# A nanobody against bacterial small ribosomal subunit protein bS16

Target, bS16: MERIRLQRFGRCHQPFYAIVVANKKSKRDGKCIERLGYYNPFAAGSEKTINLNIERYQYWFEKGAQPSDKAKYLFKLAKKTLRTENESQ

Starting nanobody, numbered sequentially along the chain, as is the target: DVQLVESGGGLVQAGGSLGLSCAASGTISKDYNAGWYRQAPGKQREMVATSLVIIGTGYADSAKGRFTISRDNAKNTVYLQMNSLKPEDTAVYYCNYRKISRYYGSEEYWGQGTQVTVSS

The two are predicted to dock like this:
Amino acid sequence: MERIRLQRFGRCHQPFYAIVVANKKSKRDGKCIERLGYYNPFAAGSEKTINLNIERYQYWFEKGAQPSDKAKYLFKLAKKTLRTENESQ
Amino acid sequence: DVQLVESGGGLVQAGGSLGLSCAASGTISKDYNAGWYRQAPGKQREMVATSLVIIGTGYADSAKGRFTISRDNAKNTVYLQMNSLKPEDTAVYYCNYRKISRYYGSEEYWGQGTQVTVSS
Repeated sequence: MERIRLQRFGRCHQPFYAIVVANKKSKRDGKCIERLGYYNPFAAGSEKTINLNIERYQYWFEKGAQPSDKAKYLFKLAKKTLRTENESQ
Repeated sequence: DVQLVESGGGLVQAGGSLGLSCAASGTISKDYNAGWYRQAPGKQREMVATSLVIIGTGYADSAKGRFTISRDNAKNTVYLQMNSLKPEDTAVYYCNYRKISRYYGSEEYWGQGTQVTVSS
């Protein structure tokens, strides 16, 4: 069964995480079915901290992909920040 | 608007300890990534310790085992406990907060810095 998880990239001092759909067996090599976005805790300037395709996340979730706790939390944050910014116009 | 005020810096002998704090005016939610950075004269600013949402704490190799980052949400304060200090730890220490956002221009806040000087 497919999973939605974080995959670490980046330098040892500034980690960068892709949010990916992967087969359960492929967690060792980083090969993934689809990249849904990223989490960059060190984003600067015009960079986003979270870039997540909400629609593709929901599509895979509805197909039975199992999100990790970290992916679930990032999904909630992504939706929360979108709502807050929309409300302020 | 968030303003960050560092305190706790000073002069300390090698082998000593120093506790830094960074108080925020305004709301620090659990949705901010926090960190401590330092800059020695003539060098680039470098990460020392981080407290990242969902990732947890991280430390530079030079800080591992000696420094501890922590948070107190009730006081809107982030701490850096520095033990076994060495002369090479001499630098201006900055706290950093970065808001988690899906839009352009991540909100990032820096303190004014606090000087730490470690004498041999």

All structures and outcomes here are computed predictions, not laboratory measurements.

## CDR contacts with the target's helices and strands

The first candidate, carrying I54V, R98L and Y103V, was predicted to strengthen the complex. In CDR2, V54 kept the isoleucine's contacts with target K70, Y73 and L74 but lost Y39. In CDR3, R98 had touched target F42 and A43 and hydrogen-bonded to the backbone of P41 and A43, whereas L98 rested against T49. V103 retained target E85, giving up L82 and a hydrogen bond to N86. These mostly lost contacts did not explain the gain, and no substitution could be credited alone. All three were carried forward.

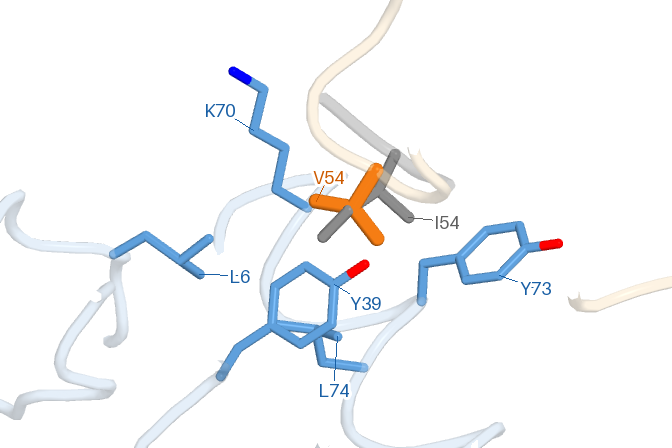
I54V beside target Y39, K70, Y73 and L74, with the old side chain gray, the new one orange and target residues blue. Throughout, dashed lines are the polar contacts of just the one model drawn; the description keeps to bonds found in a majority of the models.

The predicted consequence of D31Y, S101Y and Y104F was greatly weakened binding. Binder D31 had formed a salt bridge with target K80 and a hydrogen bond to Y73, S101 had paired its backbone with target T49 and I50, and Y104 had only grazed the target's S46–K48 loop. The candidate could not be placed reliably, so its new contacts were unknown. Lost charge pairing or added bulk may have been responsible.

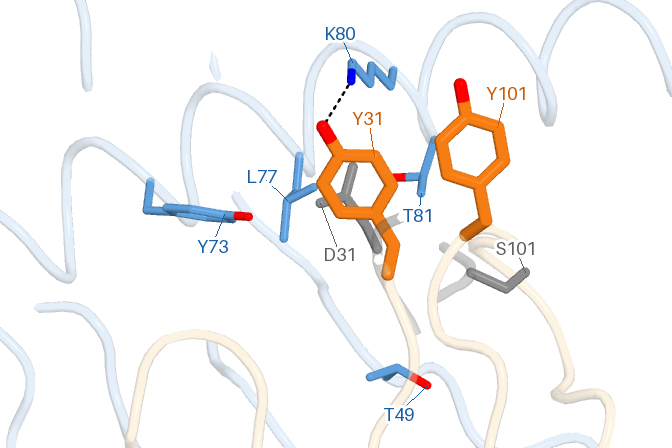
D31Y and S101Y with target T49, Y73, L77, K80 and T81.

The T50F, S101V and R102G variant was predicted to bind far less well than the best design so far. Binder T50 had only brushed target F42, while R102 had lain against target I50, A78 and T81 and hydrogen-bonded to the backbone of target L52. No dependable pose emerged. Glycine has no side chain to supply those contacts, which may have mattered in this arrangement.

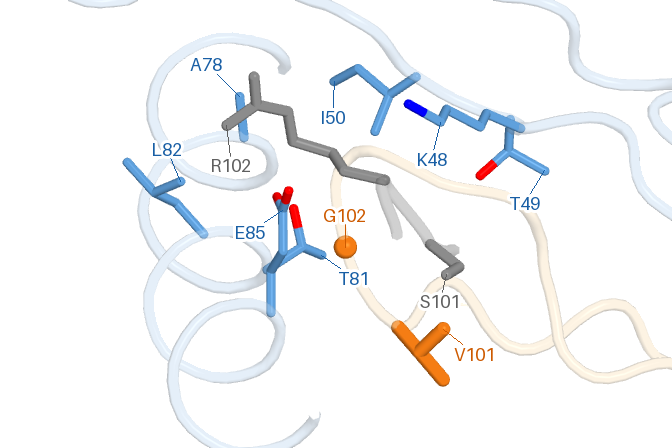
R102G and S101V laid onto the earlier design's pose, near target T49, I50, A78 and T81.

S101V and R102G alone were expected to weaken the complex, though less severely. The position was again uncertain, perhaps because the pair removed the arginine's contacts and disturbed the neighboring backbone pairing with target T49 and I50. Comparison with the previous candidate suggested that T50F had added to the penalty in that background.

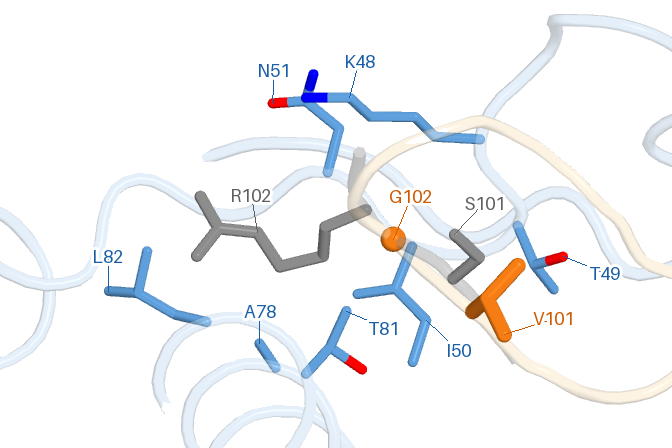
R102G and S101V with target K48, T49, I50, A78 and T81.

## The CDR3 loop and its CDR1 and CDR2 neighbors

For V54K, R102Y and G105A, the computed consequence was much weaker binding. Binder V54 had sat against target K70, Y73 and L74, and G105 had shared a backbone hydrogen bond with target S46. The new contacts were unresolved. Lysine would bring a positive charge near target K70, and tyrosine could not reproduce the reach and charge of R102, but neither effect was isolated.

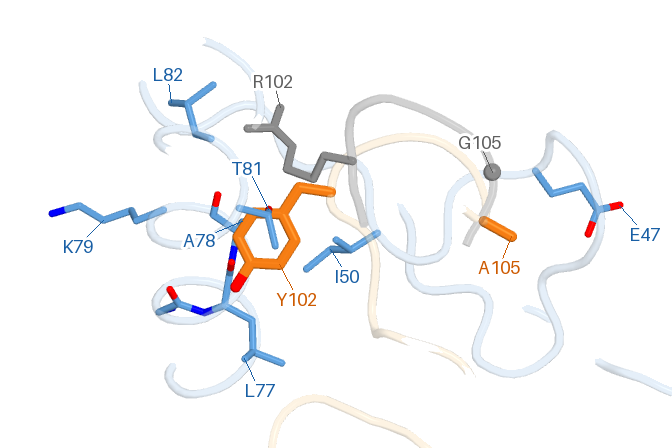
R102Y and G105A laid onto the earlier design's pose, near target E47, I50, A78 and T81.

The I55N, I100Y and S106Y candidate fell far below the best design so far in predicted binding. Binder I55 had nestled against target Y17 and Y39, I100 had met target I50, and S106 had skimmed the loop around target E47. With no trustworthy placement, one could only infer that polar asparagine suited the aromatic patch poorly, or that the added rings crowded CDR3.

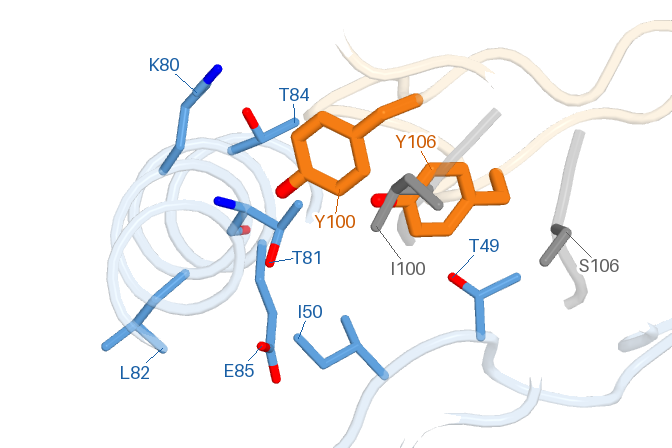
S106Y and I100Y laid onto the earlier design's pose, near target T49, I50, T81 and E85.

N33I, R102Y and S106A were expected to weaken the complex sharply, and the binder's position was left in doubt. In CDR1, N33 had hydrogen-bonded to target Y39 and the backbone of P41, which an isoleucine side chain cannot do. That loss seemed more consequential than trimming the peripheral S106, although R102 was also replaced.

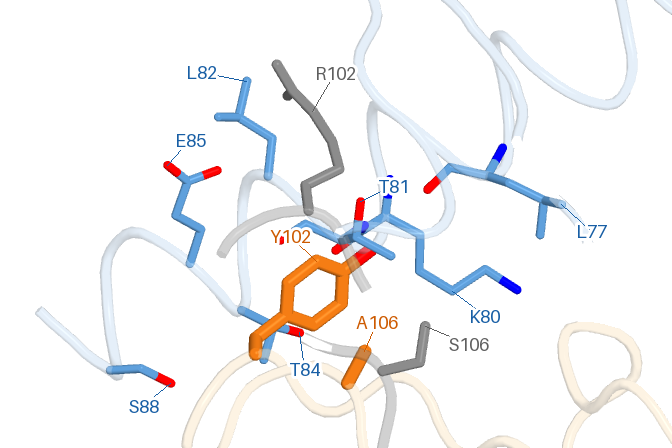
R102Y and S106A laid onto the earlier design's pose, near target L77, T81, T84 and E85.

I55Y, S101Y and G105L led to much poorer predicted binding, with no settled pose. Each enlarged a binder residue already touching the target: I55 at Y17 and Y39, S101 at T49 and I50, and G105 at S46. Crowding was a plausible cause, particularly where the two backbones ran close together.

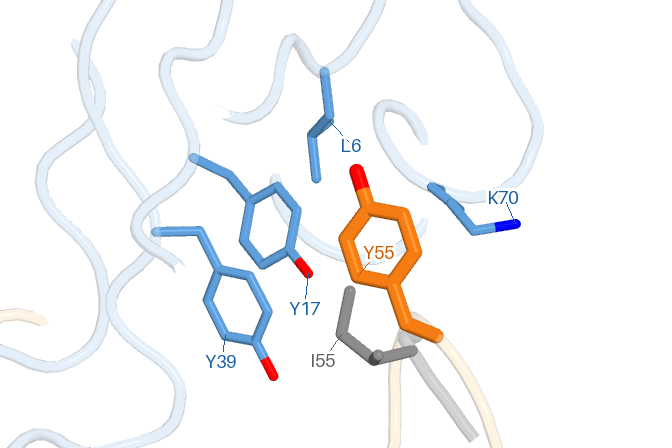
I55Y with target L6, Y17, Y39 and K70.

The T50F and R102G variant was modelled as binding far worse than the best design so far and could not be located with confidence. Since S101 was intact, this decline did not require S101V. A larger side chain near target F42 apparently did not make up for losing the arginine's contacts around target I50 and T81 in this background.

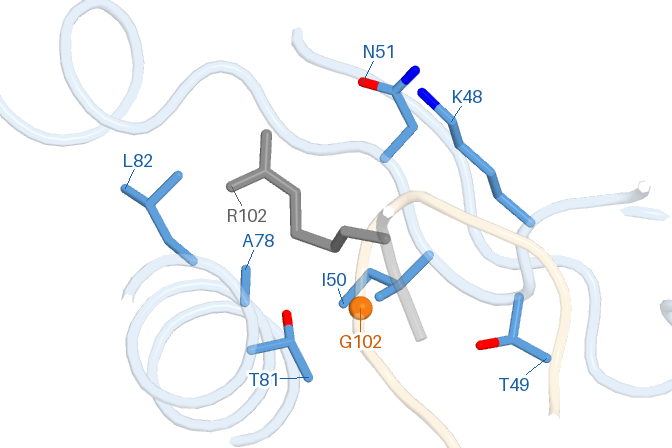
R102G laid onto the earlier design's pose, near target I50, A78 and T81.

N33S, L98Q and I100M were expected to leave the complex much weaker. The new contacts could not be established. Serine may have been too short for the asparagine's hydrogen bonds to target Y39 and P41. Meanwhile, glutamine made the contact with target T49 more polar, and flexible methionine replaced a branched side chain against target I50.

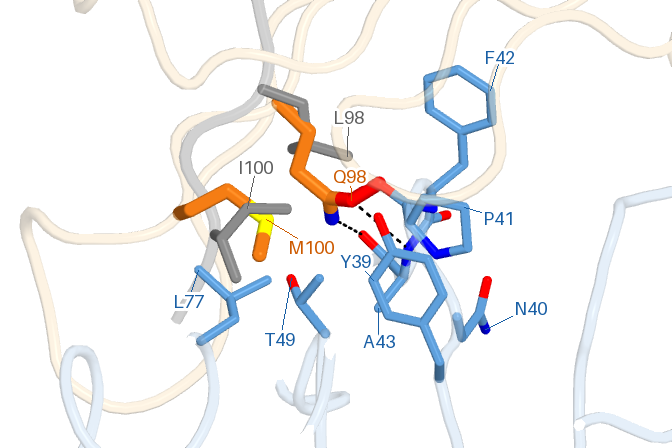
I100M and L98Q with target Y39, P41, F42, T49 and L77.

The modelled consequence of S101Y, G105T and S106D was a steep loss of binding, without a credible placement. The first two enlarged residues whose backbones had bonded to target T49, I50 and S46, and D106 would introduce a negative charge near target E47. Every candidate containing S101Y had fared badly, though always alongside other substitutions.

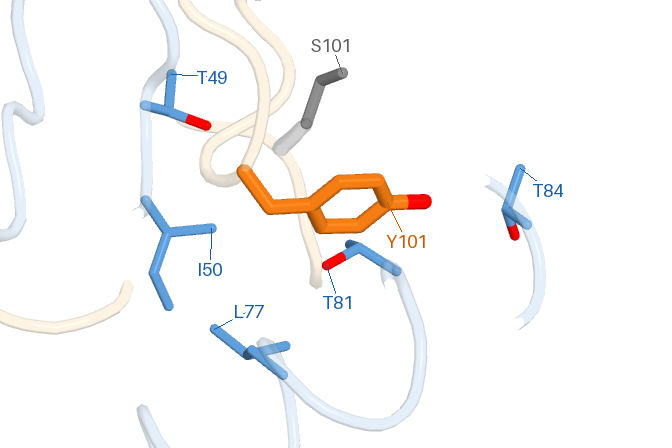
S101Y laid onto the earlier design's pose, near target T49, I50, L77 and T81.

## The target's F42 and T49 surfaces

The T50F, V53P and S101V variant was predicted to outperform the best design so far in binding, and the pose shifted. Where binder T50 had only brushed target F42, F50 lay against R8, P15 and F42, a surface suited to an aromatic ring. Binder N33 and framework M47 also gained contact with F42, and binder L52 reached target Y17.

P53 lost the valine's backbone hydrogen bond to target Y39 and scarcely met Y73. V101 exchanged the pairing with target T49 and I50 for a backbone hydrogen bond to T84, while binder D31 lost its contacts with target Y73, L77 and K80. T50F and S101V had both appeared in poorer candidates, so their value seemed to depend on context. Proline may have favored the new arrangement by constraining CDR2, but it was never tested alone. All three were kept.

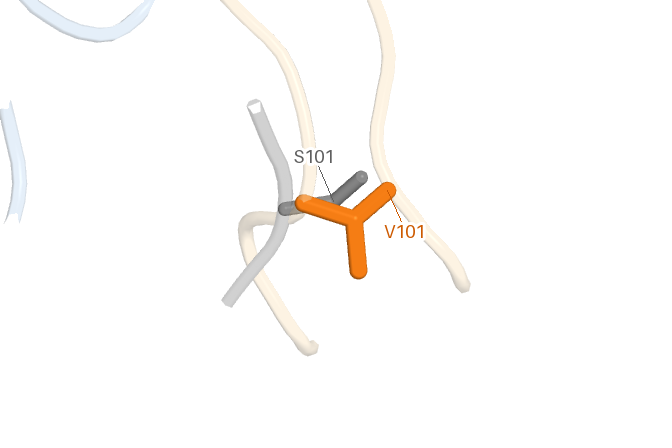
S101V with the old binder laid onto the new pose, where no target residue is close enough to be drawn.

L52V and I100R were expected to weaken the complex severely. Binder L52 had spanned target Y17, P41 and F42, and I100 now lay against target Y39, T49 and L77. The candidate had no reliable pose. Valine may have fallen short of the first patch, and charged arginine probably suited the largely nonpolar second one poorly.

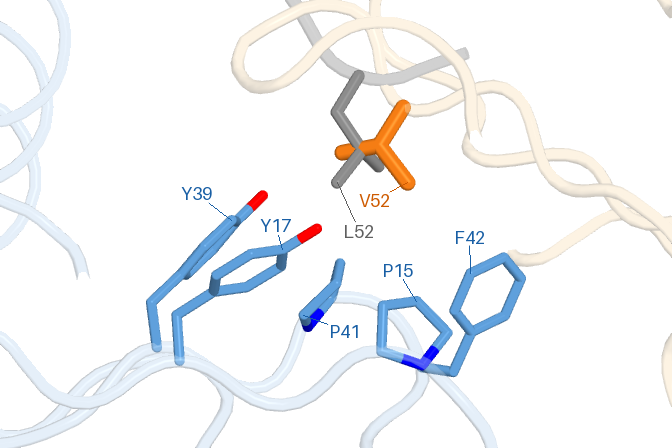
L52V with target P15, Y17, Y39, P41 and F42.

The predicted consequence of R102G and G105S was strengthened binding. In the shifted pose, binder R102 had touched target T84 and E85 and hydrogen-bonded to S88. G102 instead formed a backbone hydrogen bond to target T49. S105 lightly touched T49, where G105 had made no steady target contact, and binder I100 lost target Y39.

Glycine's flexibility may have let CDR3 settle against T49 now that the arginine no longer occupied its earlier site by target I50. That would fit the poor showing of R102G before the shift, although the contribution of G105S could not be separated. Both were carried forward.

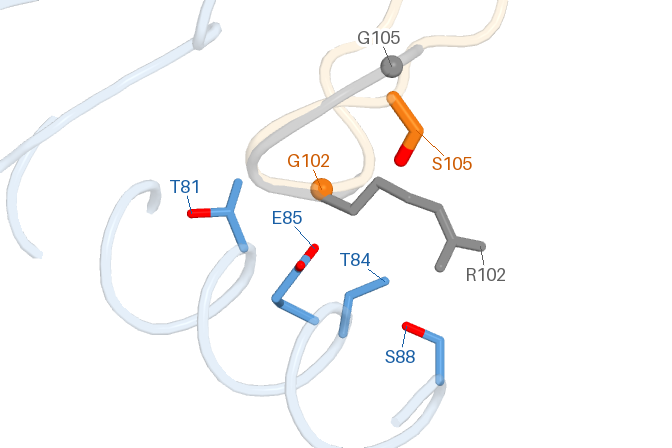
R102G and G105S with target T81, T84, E85 and S88.

The F50I, L52A and P53S variant lagged far behind the best design so far in computed binding, and its placement was uncertain. It removed the binder's ring against target R8, P15 and F42 and most of the side chain against Y17, P41 and F42. P53 had made little contact, so any cost of serine there more likely came through loop shape.

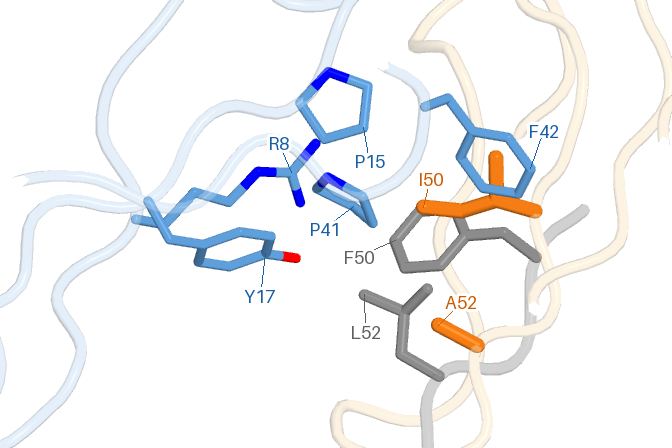
F50I and L52A with target R8, P15, Y17, P41 and F42.

N33A and Y104F were expected to weaken the complex greatly, again leaving the pose unresolved. Alanine removed the binder's side-chain hydrogen bonds to target Y39 and P41 and probably its contact with F42. Phenylalanine kept the ring that had rested against target S46 and K48. N33A therefore seemed the likelier cause, although Y104F had also appeared only in poorer candidates.

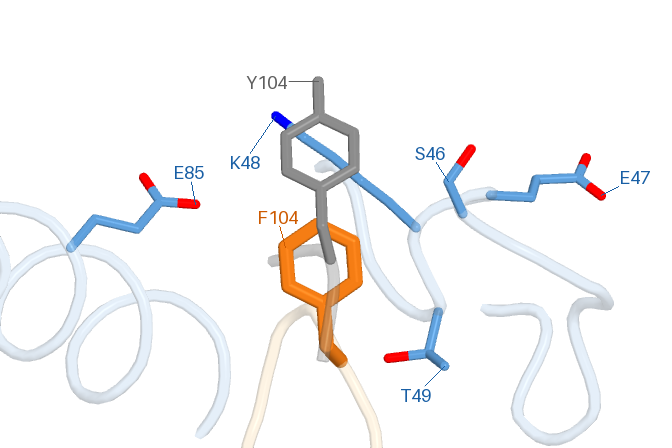
Y104F with target S46, E47, K48, T49 and E85.

## The whole interface

The best design overall carried T50F, V53P, I54V, R98L, S101V, R102G, Y103V and G105S. Its predicted binding was far better than that of the starting nanobody, with moderate confidence in the interface.

Final sequence: DVQLVESGGGLVQAGGSLGLSCAASGTISKDYNAGWYRQAPGKQREMVAFSLPVIGTGYADSAKGRFTISRDNAKNTVYLQMNSLKPEDTAVYYCNYLKIVGVYSSEEYWGQGTQVTVSS

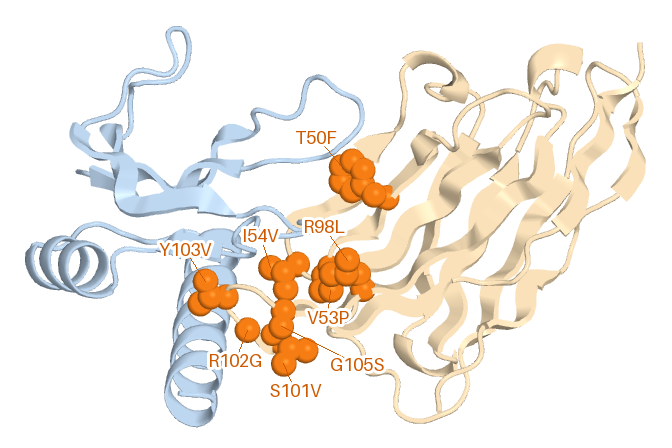
The final complex, with the target pale blue, the binder pale orange and side chains that differ from the start as orange spheres.

The predictions favored enclosing target F42 and its neighbors with an aromatic residue at binder position 50 and nonpolar side chains at M47, L52 and L98. They favored asparagine at 33, hydrogen-bonding to target Y39 and the P41 backbone. Branched aliphatic residues suited the remaining patches: binder V54 against target K70 and Y73, I55 against L6, Y17 and the K70–L74 helix, and I100 against P41, T49 and L77.

In CDR3, the predictions favored compact residues at 101–103, with backbone hydrogen bonds to target T84 and T49, followed by Y104 against S46 and K48. They disfavored combinations that replaced N33, shortened L52, put charge at 54 or 100, or added bulk at 101 or 105. Because substitutions were always tested in groups, these preferences remained inferences. F50, V101 and G102 were favored only in the shifted pose, with P53 present.